# A nanobody on the surface of a Rieske domain

The starting design is a 121-residue nanobody set against a Rieske domain-containing protein from unclassified Euryarchaeota.

Target sequence: MAFTKAIPTADVPEGGVASATVNDRLIAILNRGGTFYALDGVCPHEGGPLGEGTIEGDELVCPWHEGRFRLESGEASPDTDWVRDIPSFPVKVEGGCVWVDL

Starting nanobody: QVQLVESGGGLVQAGGSLRLSCAASGFTLRDKPNHWYRQAPGKEREWVAAITSGDGETHYADSVKGRFTISRDNAKNTVYLQMNSLKPEDTAVYYCNVVVFTSSGEVYHYWGQGTQVTVSA

Modelled complex:
Amino acid sequence: MAFTKAIPTADVPEGGVASATVNDRLIAILNRGGTFYALDGVCPHEGGPLGEGTIEGDELVCPWHEGRFRLESGEASPDTDWVRDIPSFPVKVEGGCVWVDL
Amino acid sequence: QVQLVESGGGLVQAGGSLRLSCAASGFTLRDKPNHWYRQAPGKEREWVAAITSGDGETHYADSVKGRFTISRDNAKNTVYLQMNSLKPEDTAVYYCNVVVFTSSGEVYHYWGQGTQVTVSA
């Protein structure tokens, strides 16, 4: 139960997605409406880099085959049944950085 | 048991070419996504290129598209990154990455130790 520094908040602008490496794990960091979220960084379909994806509504969209995952939970959308759920992780913002508890 | 070993890095002048290799042991690359990442000093690891499992689709970051080519030799269990028209901005440690998805839904990330690429002006 330890938060690890992931990325400066300035590197994840409003509506943006970025990739961070936290304890050798790829993590997608998302900013929607000033709230930060952390999901696993690799799409389960064919390994797409979710940190290169986009936010559409309440979902992260994989840049390769458009698998969709809910921002808060990582639950896969029923509309994209070729992907399964991905892990989500607790975040906090402190000292101008996003921190993630893996 | 699982090991990824990068090679082929070095010092090269701008405009030059290098070919990186990542040899795998302890697992088969064909059925797993294979990635190249790079990390410049003081920066986060940056995704560069990928080759998918199965049919082997290739994907590239915008910053390297048209200059870099990823490929996989399944018989040699090795993935390559051909880097052409190199720029000083490409200076970084290049890492091979393989992602393994288990039947229980777990995701494992494997990394090599990295190979240094230095591009002089």

Numbering is sequential along each chain, with no antibody scheme applied. The structures and binding effects are plausible estimates from computation, and none has been measured.

The nanobody covers two neighbouring patches. Its CDR1 and CDR2 gather around target Trp64, Glu46 and Gly47, with binder His35 hydrogen-bonding to the Gly47 backbone. Its CDR3 and nearby framework lie across target Leu26 and Val42, with binder Trp111 hydrogen-bonding to the backbone of target Asp24. Each new design is made from the current lead and compared with it.

## The edge of CDR2 and the CDR3 loop

The first design is p.His59Gln/p.Thr102Ile/p.Val107Leu. Binder His59 rests against target Trp64, while Thr102 and Val107 only graze target Arg84 and Asp40, respectively. The predicted effect is strongly negative. No reliable pose emerges, so there are no new contacts to inspect. Losing a ring beside Trp64 could matter, but so could either CDR3 mutation.

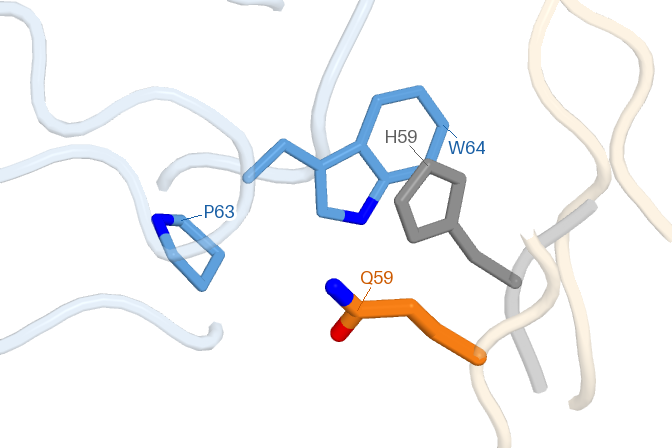
Binder p.His59Gln beside target Pro63 and Trp64, with the old side chain gray, the new one orange and target residues blue. Dashes in these pictures mark polar contacts in a single prediction; a bond that most other predictions lack is treated as absent in the text.

Next, p.His109Phe replaces a binder histidine lying on target Leu26 and Val42. Here the predicted effect is positive, and this becomes the current lead. Phe109 keeps those contacts and reaches target Arg25, whose hydrogen bond to the backbone of binder Val107 also appears. Binder Trp111 now packs against target Asp24. A nonpolar ring probably suits the leucine and valine better than a polar imidazole does.

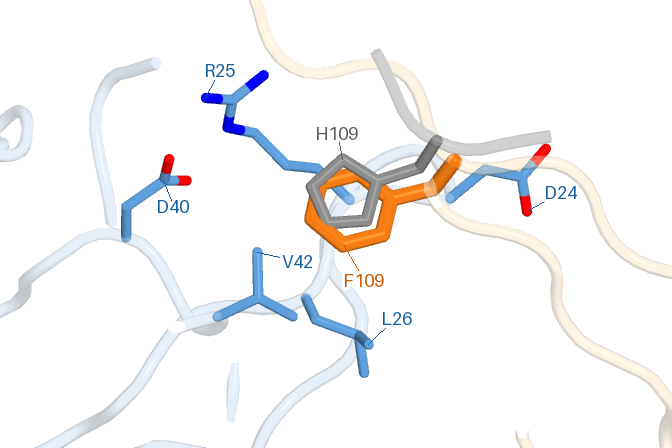
Binder p.His109Phe with target Arg25, Leu26 and Val42.

The mutation p.Phe101Trp enlarges the binder ring that covers target Val42, Pro44 and Gly47. Its predicted effect is neutral, and the lead keeps phenylalanine. Tryptophan touches the same residues, while the bond between binder Val107 and target Arg25 disappears. Either aromatic seems able to fill this role.

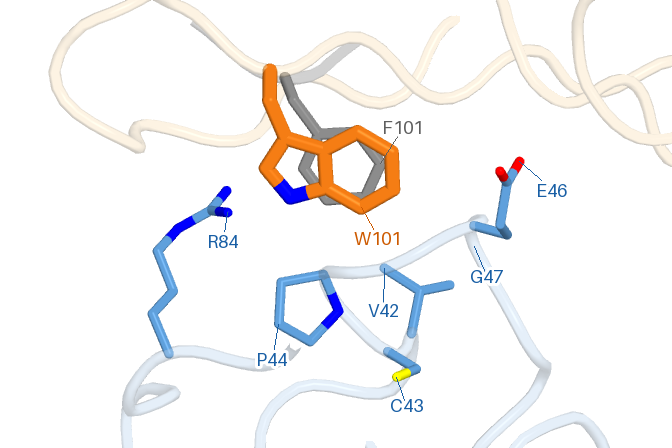
Binder p.Phe101Trp with target Val42, Pro44 and Gly47.

## CDR1 at Gly47, CDR3 at Leu26

In p.Pro33Tyr/p.His35Phe/p.Asn97Ser, binder Pro33 starts against target Glu46 and Gly47, His35 bonds to Gly47 and touches Trp64, and Asn97 brushes target Leu26. The predicted effect is strongly negative. Tyr33 retains only Glu46, Ser97 makes no lasting contact, and binder Thr52 leaves Trp64. Phe35 still fits against Gly47 and Trp64 but cannot hydrogen-bond. That may leave a covered backbone group without a partner, although the mutation is not tested alone.

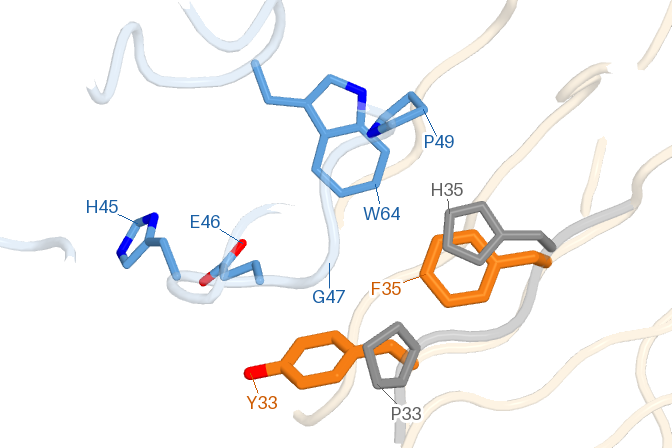
Binder p.Pro33Tyr/p.His35Phe near target Glu46, Gly47 and Trp64.

The pair p.Pro33Ile/p.Phe109Asp changes the same binder proline, along with the ring lying on target Arg25, Leu26 and Val42. The predicted effect is negative by a wide margin. Ile33 adds contact with target Trp64, but Asp109 only skims the surface and the Val107 bond to target Arg25 goes. A carboxylate is plausibly a poor match for a hydrophobic patch flanked by target Asp24 and Asp40.

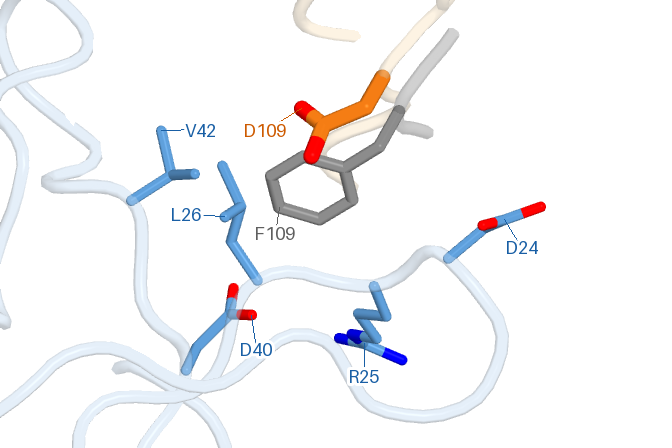
Binder p.Phe109Asp among target Asp24, Leu26, Asp40 and Val42.

With p.Lys32Tyr/p.Pro33Ile/p.Phe109Ser, those two binder positions change alongside Lys32, which has no persistent target contact. This design has a negative predicted effect. Tyr32 also stays clear, Ile33 again reaches target Trp64, and Ser109 just brushes target Asp24 and Leu26. The hydrogen bonds from binder Glu57 to target His65 and from binder Val107 to target Arg25 both vanish. Those losses may contribute, but no single mutation can be blamed.

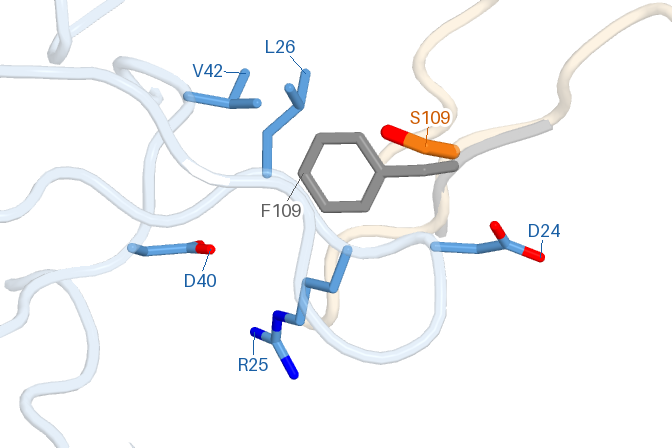
Binder p.Phe109Ser near target Asp24, Leu26 and Val42.

## The surface around Val42

The design p.Val99Pro/p.Glu106Met alters a binder valine touching target Val42 and a glutamate with no stable contact. The predicted effect is positive, making this the current lead. Pro99 stays on Val42, binder Val107 joins it there, and Met106 lightly touches target Arg25. Proline may steady CDR3, and removing a negative charge may help near an acidic surface. The two contributions cannot be separated.

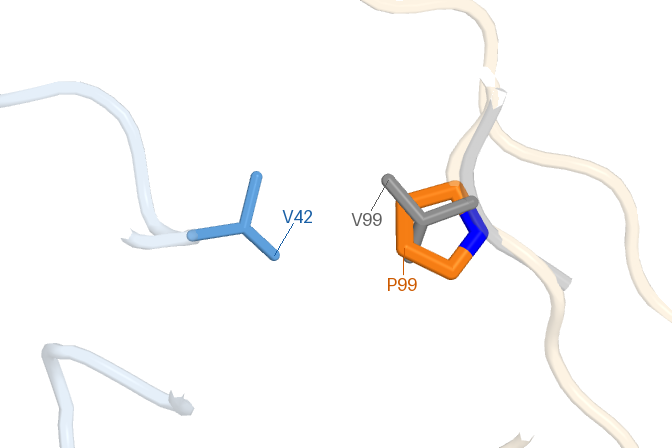
Binder p.Val99Pro against target Val42.

Now comes p.Thr52Val/p.Val107Pro/p.Phe109Val. Binder Thr52 touches target Glu46 and Trp64, Val107 bonds to target Arg25 and rests on Val42, and Phe109 spans Arg25, Leu26 and Val42. The result is a large negative predicted effect. Val52 keeps only Trp64, Val109 makes glancing contacts, and Pro107 stays on Val42 without the backbone bond. Proline has no amide hydrogen and restricts the backbone, which could explain that loss. New packing by binder Met106 on target Arg25, Ile27 and Asp40 evidently does not compensate.

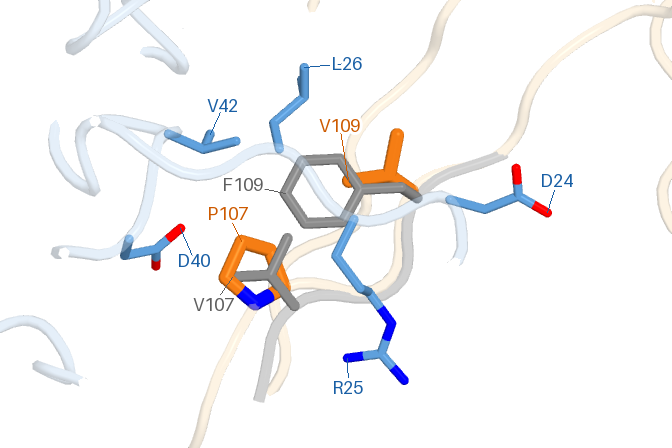
Binder p.Val107Pro/p.Phe109Val with target Arg25, Leu26 and Val42.

In p.Ala50Tyr/p.Gly105Met/p.Val107Met, three binder residues grow: Ala50 against target Trp64, Gly105 at the fringe of target Arg84, and Val107 at target Arg25 and Val42. The predicted effect is sharply negative, and the nanobody cannot be placed with confidence. Crowding beside Trp64 or a distorted CDR3 could be responsible.

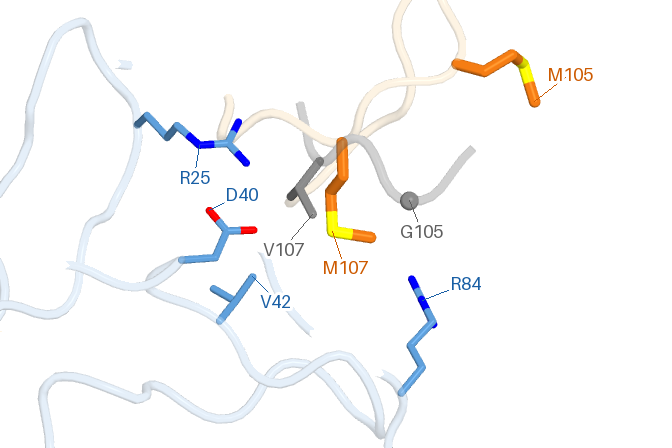
Binder p.Gly105Met/p.Val107Met overlaid on the earlier pose, near target Arg25, Val42 and Arg84.

The combination p.Pro99Thr/p.Phe109Tyr adds hydroxyl groups at binder Pro99, on target Val42, and Phe109, on target Arg25, Leu26 and Val42. Its predicted effect is strongly negative. Both retain their packing, and Tyr109 even hydrogen-bonds to target Asp40 and the Leu26 backbone. However, binder Val107 leaves Val42 and binder Trp47 leaves target Glu52. The contacts do not readily explain so large a drop, though lost proline rigidity or the cost of stripping water from polar groups might.

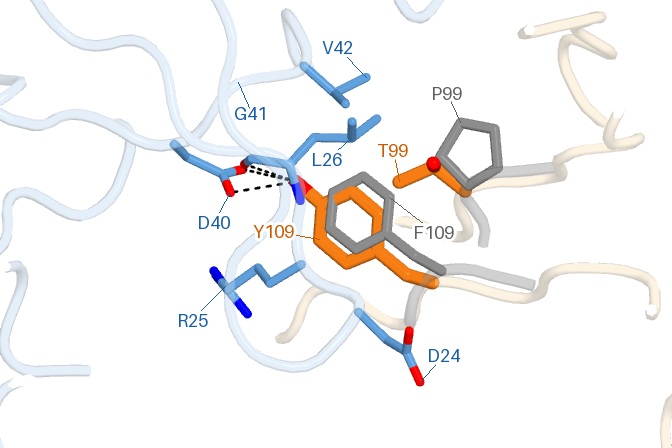
Binder p.Pro99Thr/p.Phe109Tyr with target Leu26, Asp40 and Val42.

The design p.Pro33Val/p.Phe101Trp/p.Phe109Ser spans both patches. Binder Pro33 touches target Glu46 and Gly47, Phe101 covers target Val42, Cys43, Pro44 and Gly47, and Phe109 lies on target Arg25, Leu26 and Val42. The predicted effect is positive, and all three mutations pass into the current lead. Val33 shifts to target Trp64, Trp101 keeps Val42 and Pro44, and Ser109 only grazes target Asp24 and Leu26. The contacts offer no clear explanation. Trp101 was neutral alone and Ser109 appeared in a poorer design, so Val33 or the changed context may be responsible. A ring at 109 is evidently dispensable here.

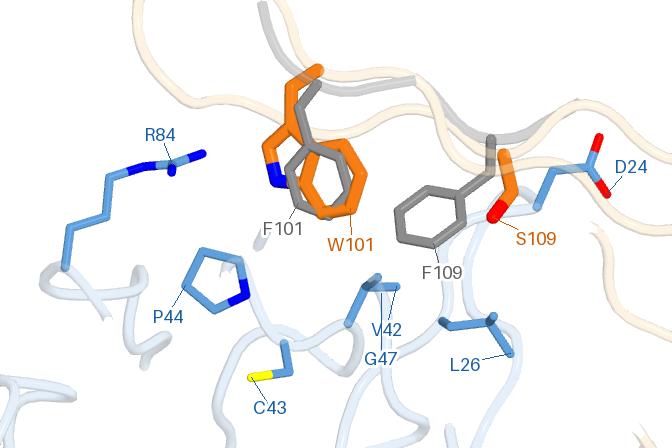
Binder p.Phe101Trp/p.Phe109Ser with target Leu26, Val42 and Pro44.

## Around Trp64 and along CDR3

The pair p.Ala50Trp/p.Val107His puts rings in place of binder Ala50, beside target Trp64, and Val107, at target Arg25 and Val42. The predicted effect is very negative. Trp50 packs on target Glu46 and Trp64 and bonds to the Glu46 backbone, while His107 keeps the Arg25 bond and adds one to target Asp40. Yet binder Val33, His35 and Thr52 all lose Trp64. The bulky indole probably displaces a group of side chains that fitted well together.

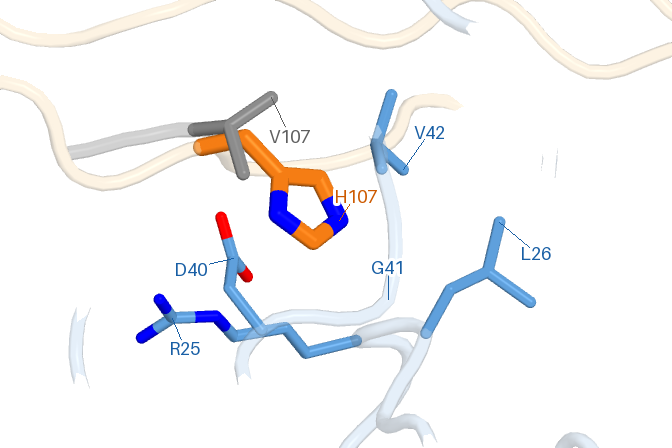
Binder p.Val107His with target Arg25, Asp40 and Val42.

On its own, p.Val33Ile adds a carbon to the binder valine touching target Trp64. This has a negative predicted effect. Ile33 keeps Trp64 and reaches target Gly47, but binder Thr52 loses Trp64. The extra bulk seems to unsettle neighbouring packing, consistent with the poorer showing of the earlier isoleucine and tyrosine designs.

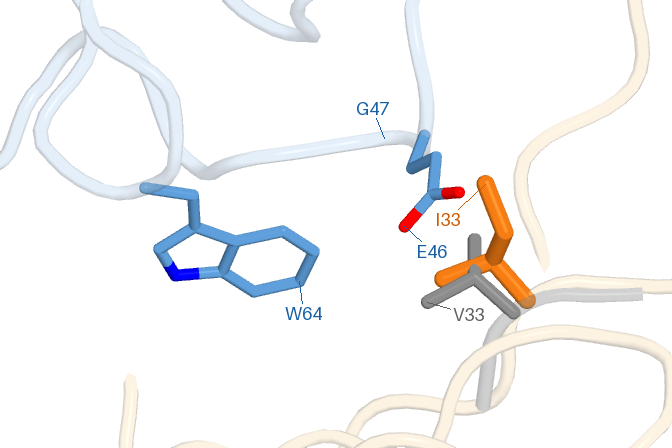
Binder p.Val33Ile near target Glu46, Gly47 and Trp64.

Both binder residues changed in p.Ala50Val/p.Thr52Tyr sit against target Trp64. The predicted effect is heavily negative, with no dependable binding pose. Each replacement is larger, so overfilling the space around the indole is a reasonable guess.

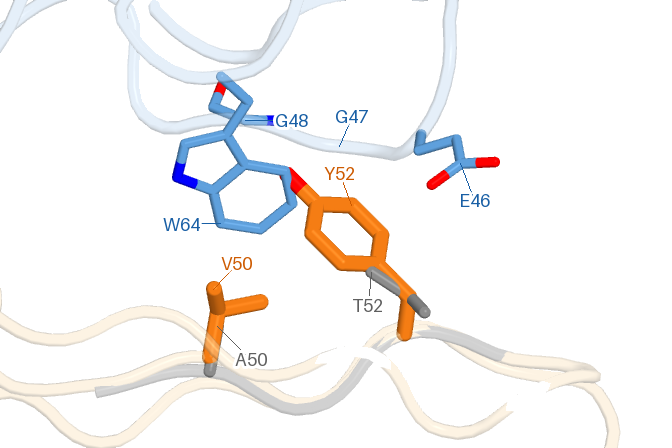
Binder p.Ala50Val/p.Thr52Tyr superimposed on the earlier pose, near target Glu46, Gly47 and Trp64.

The design p.His35Gln/p.His59Met/p.Val107Lys replaces both binder histidines on target Trp64, including the partner of target Gly47, and the valine at target Arg25 and Val42. A strongly negative effect is predicted, and the pose is uncertain. Flexible chains may cradle Trp64 less well than rings, and lysine would bring positive charge near Arg25.

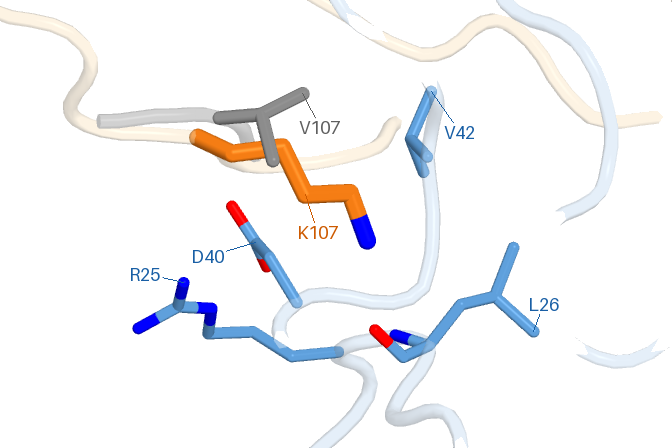
Binder p.Val107Lys laid onto the earlier pose, among target Arg25, Asp40 and Val42.

With p.Ala50Phe/p.Trp101Leu, the changes fall on binder Ala50, next to target Trp64, and Trp101, over target Val42 and Pro44. The predicted effect is markedly negative, and no trustworthy complex forms. Every enlargement of Ala50 has accompanied a large drop, which suggests crowding, though losing the aromatic face against Pro44 may also count.

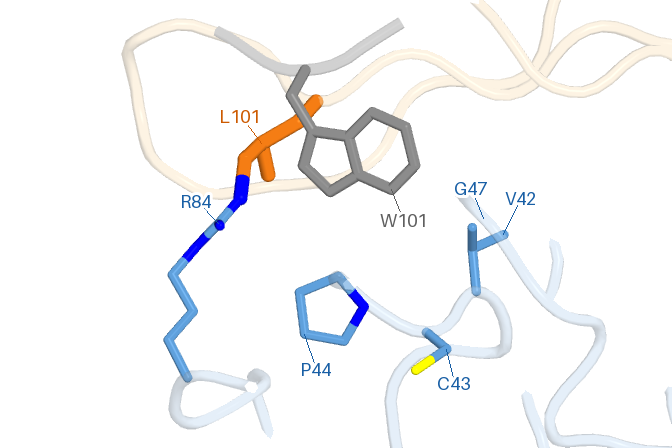
Binder p.Trp101Leu beside target Val42, Pro44 and Gly47.

The single mutation p.His59Pro removes a binder imidazole from the side of target Trp64. The predicted effect is negative. Pro59 still touches Trp64, so the contacts alone do not account for it. Histidine's flat ring probably makes the better partner, as the glutamine and methionine designs also suggest, and proline may strain the local backbone.

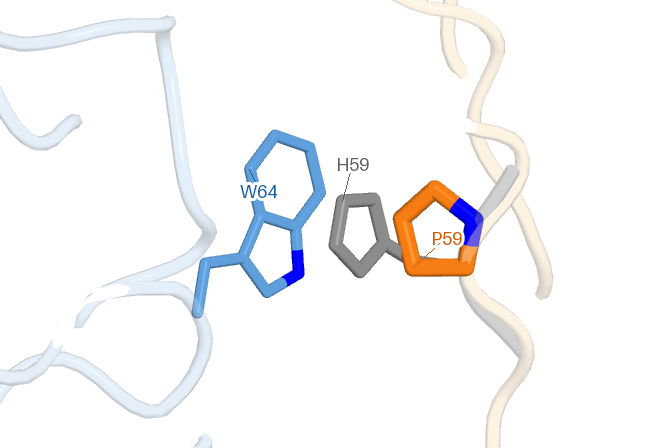
Binder p.His59Pro next to target Trp64.

## What the target wants

The best design overall carries p.Pro33Val/p.Val99Pro/p.Phe101Trp/p.Glu106Met/p.His109Ser. Its interface is modelled with confidence, and its predicted improvement over the start is large.

Final nanobody: QVQLVESGGGLVQAGGSLRLSCAASGFTLRDKVNHWYRQAPGKEREWVAAITSGDGETHYADSVKGRFTISRDNAKNTVYLQMNSLKPEDTAVYYCNVPVWTSSGMVYSYWGQGTQVTVSA

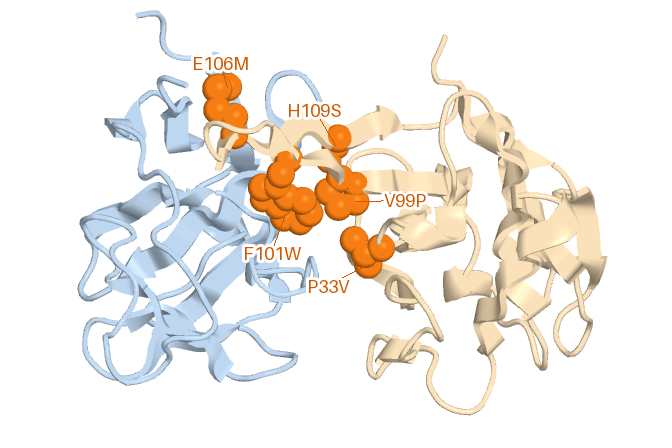
The final complex, with the target pale blue, the binder pale orange and side chains that differ from the start as orange spheres.

Around target Trp64, the predictions favor compact binder side chains, namely Val33, Ala50 and Thr52, together with His35, His59 and framework Trp47. His35 also bonds to the target Gly47 backbone, and binder Glu57 bonds to target His65 despite lying near the like charge of target Glu46.

Over target Val42 and Pro44, they favor binder Pro99, an aromatic at 101, and Val107, whose backbone bonds to target Arg25. Framework Tyr37 and Trp111, never varied, cover target Leu26. Binder position 109 depends on context: phenylalanine improves on histidine, yet serine serves in the best design.

The predictions argue against extra bulk at binder positions 33 and 50, replacing either histidine beside Trp64, disturbing Val107, or placing an acid at 109. Only the warnings about Ile33 and Pro59 rest on single mutations, and the others are inferred from combinations. Added hydrogen bonds do not by themselves improve predicted binding, and preserving the close fit around target Trp64 and Val42 appears to matter more.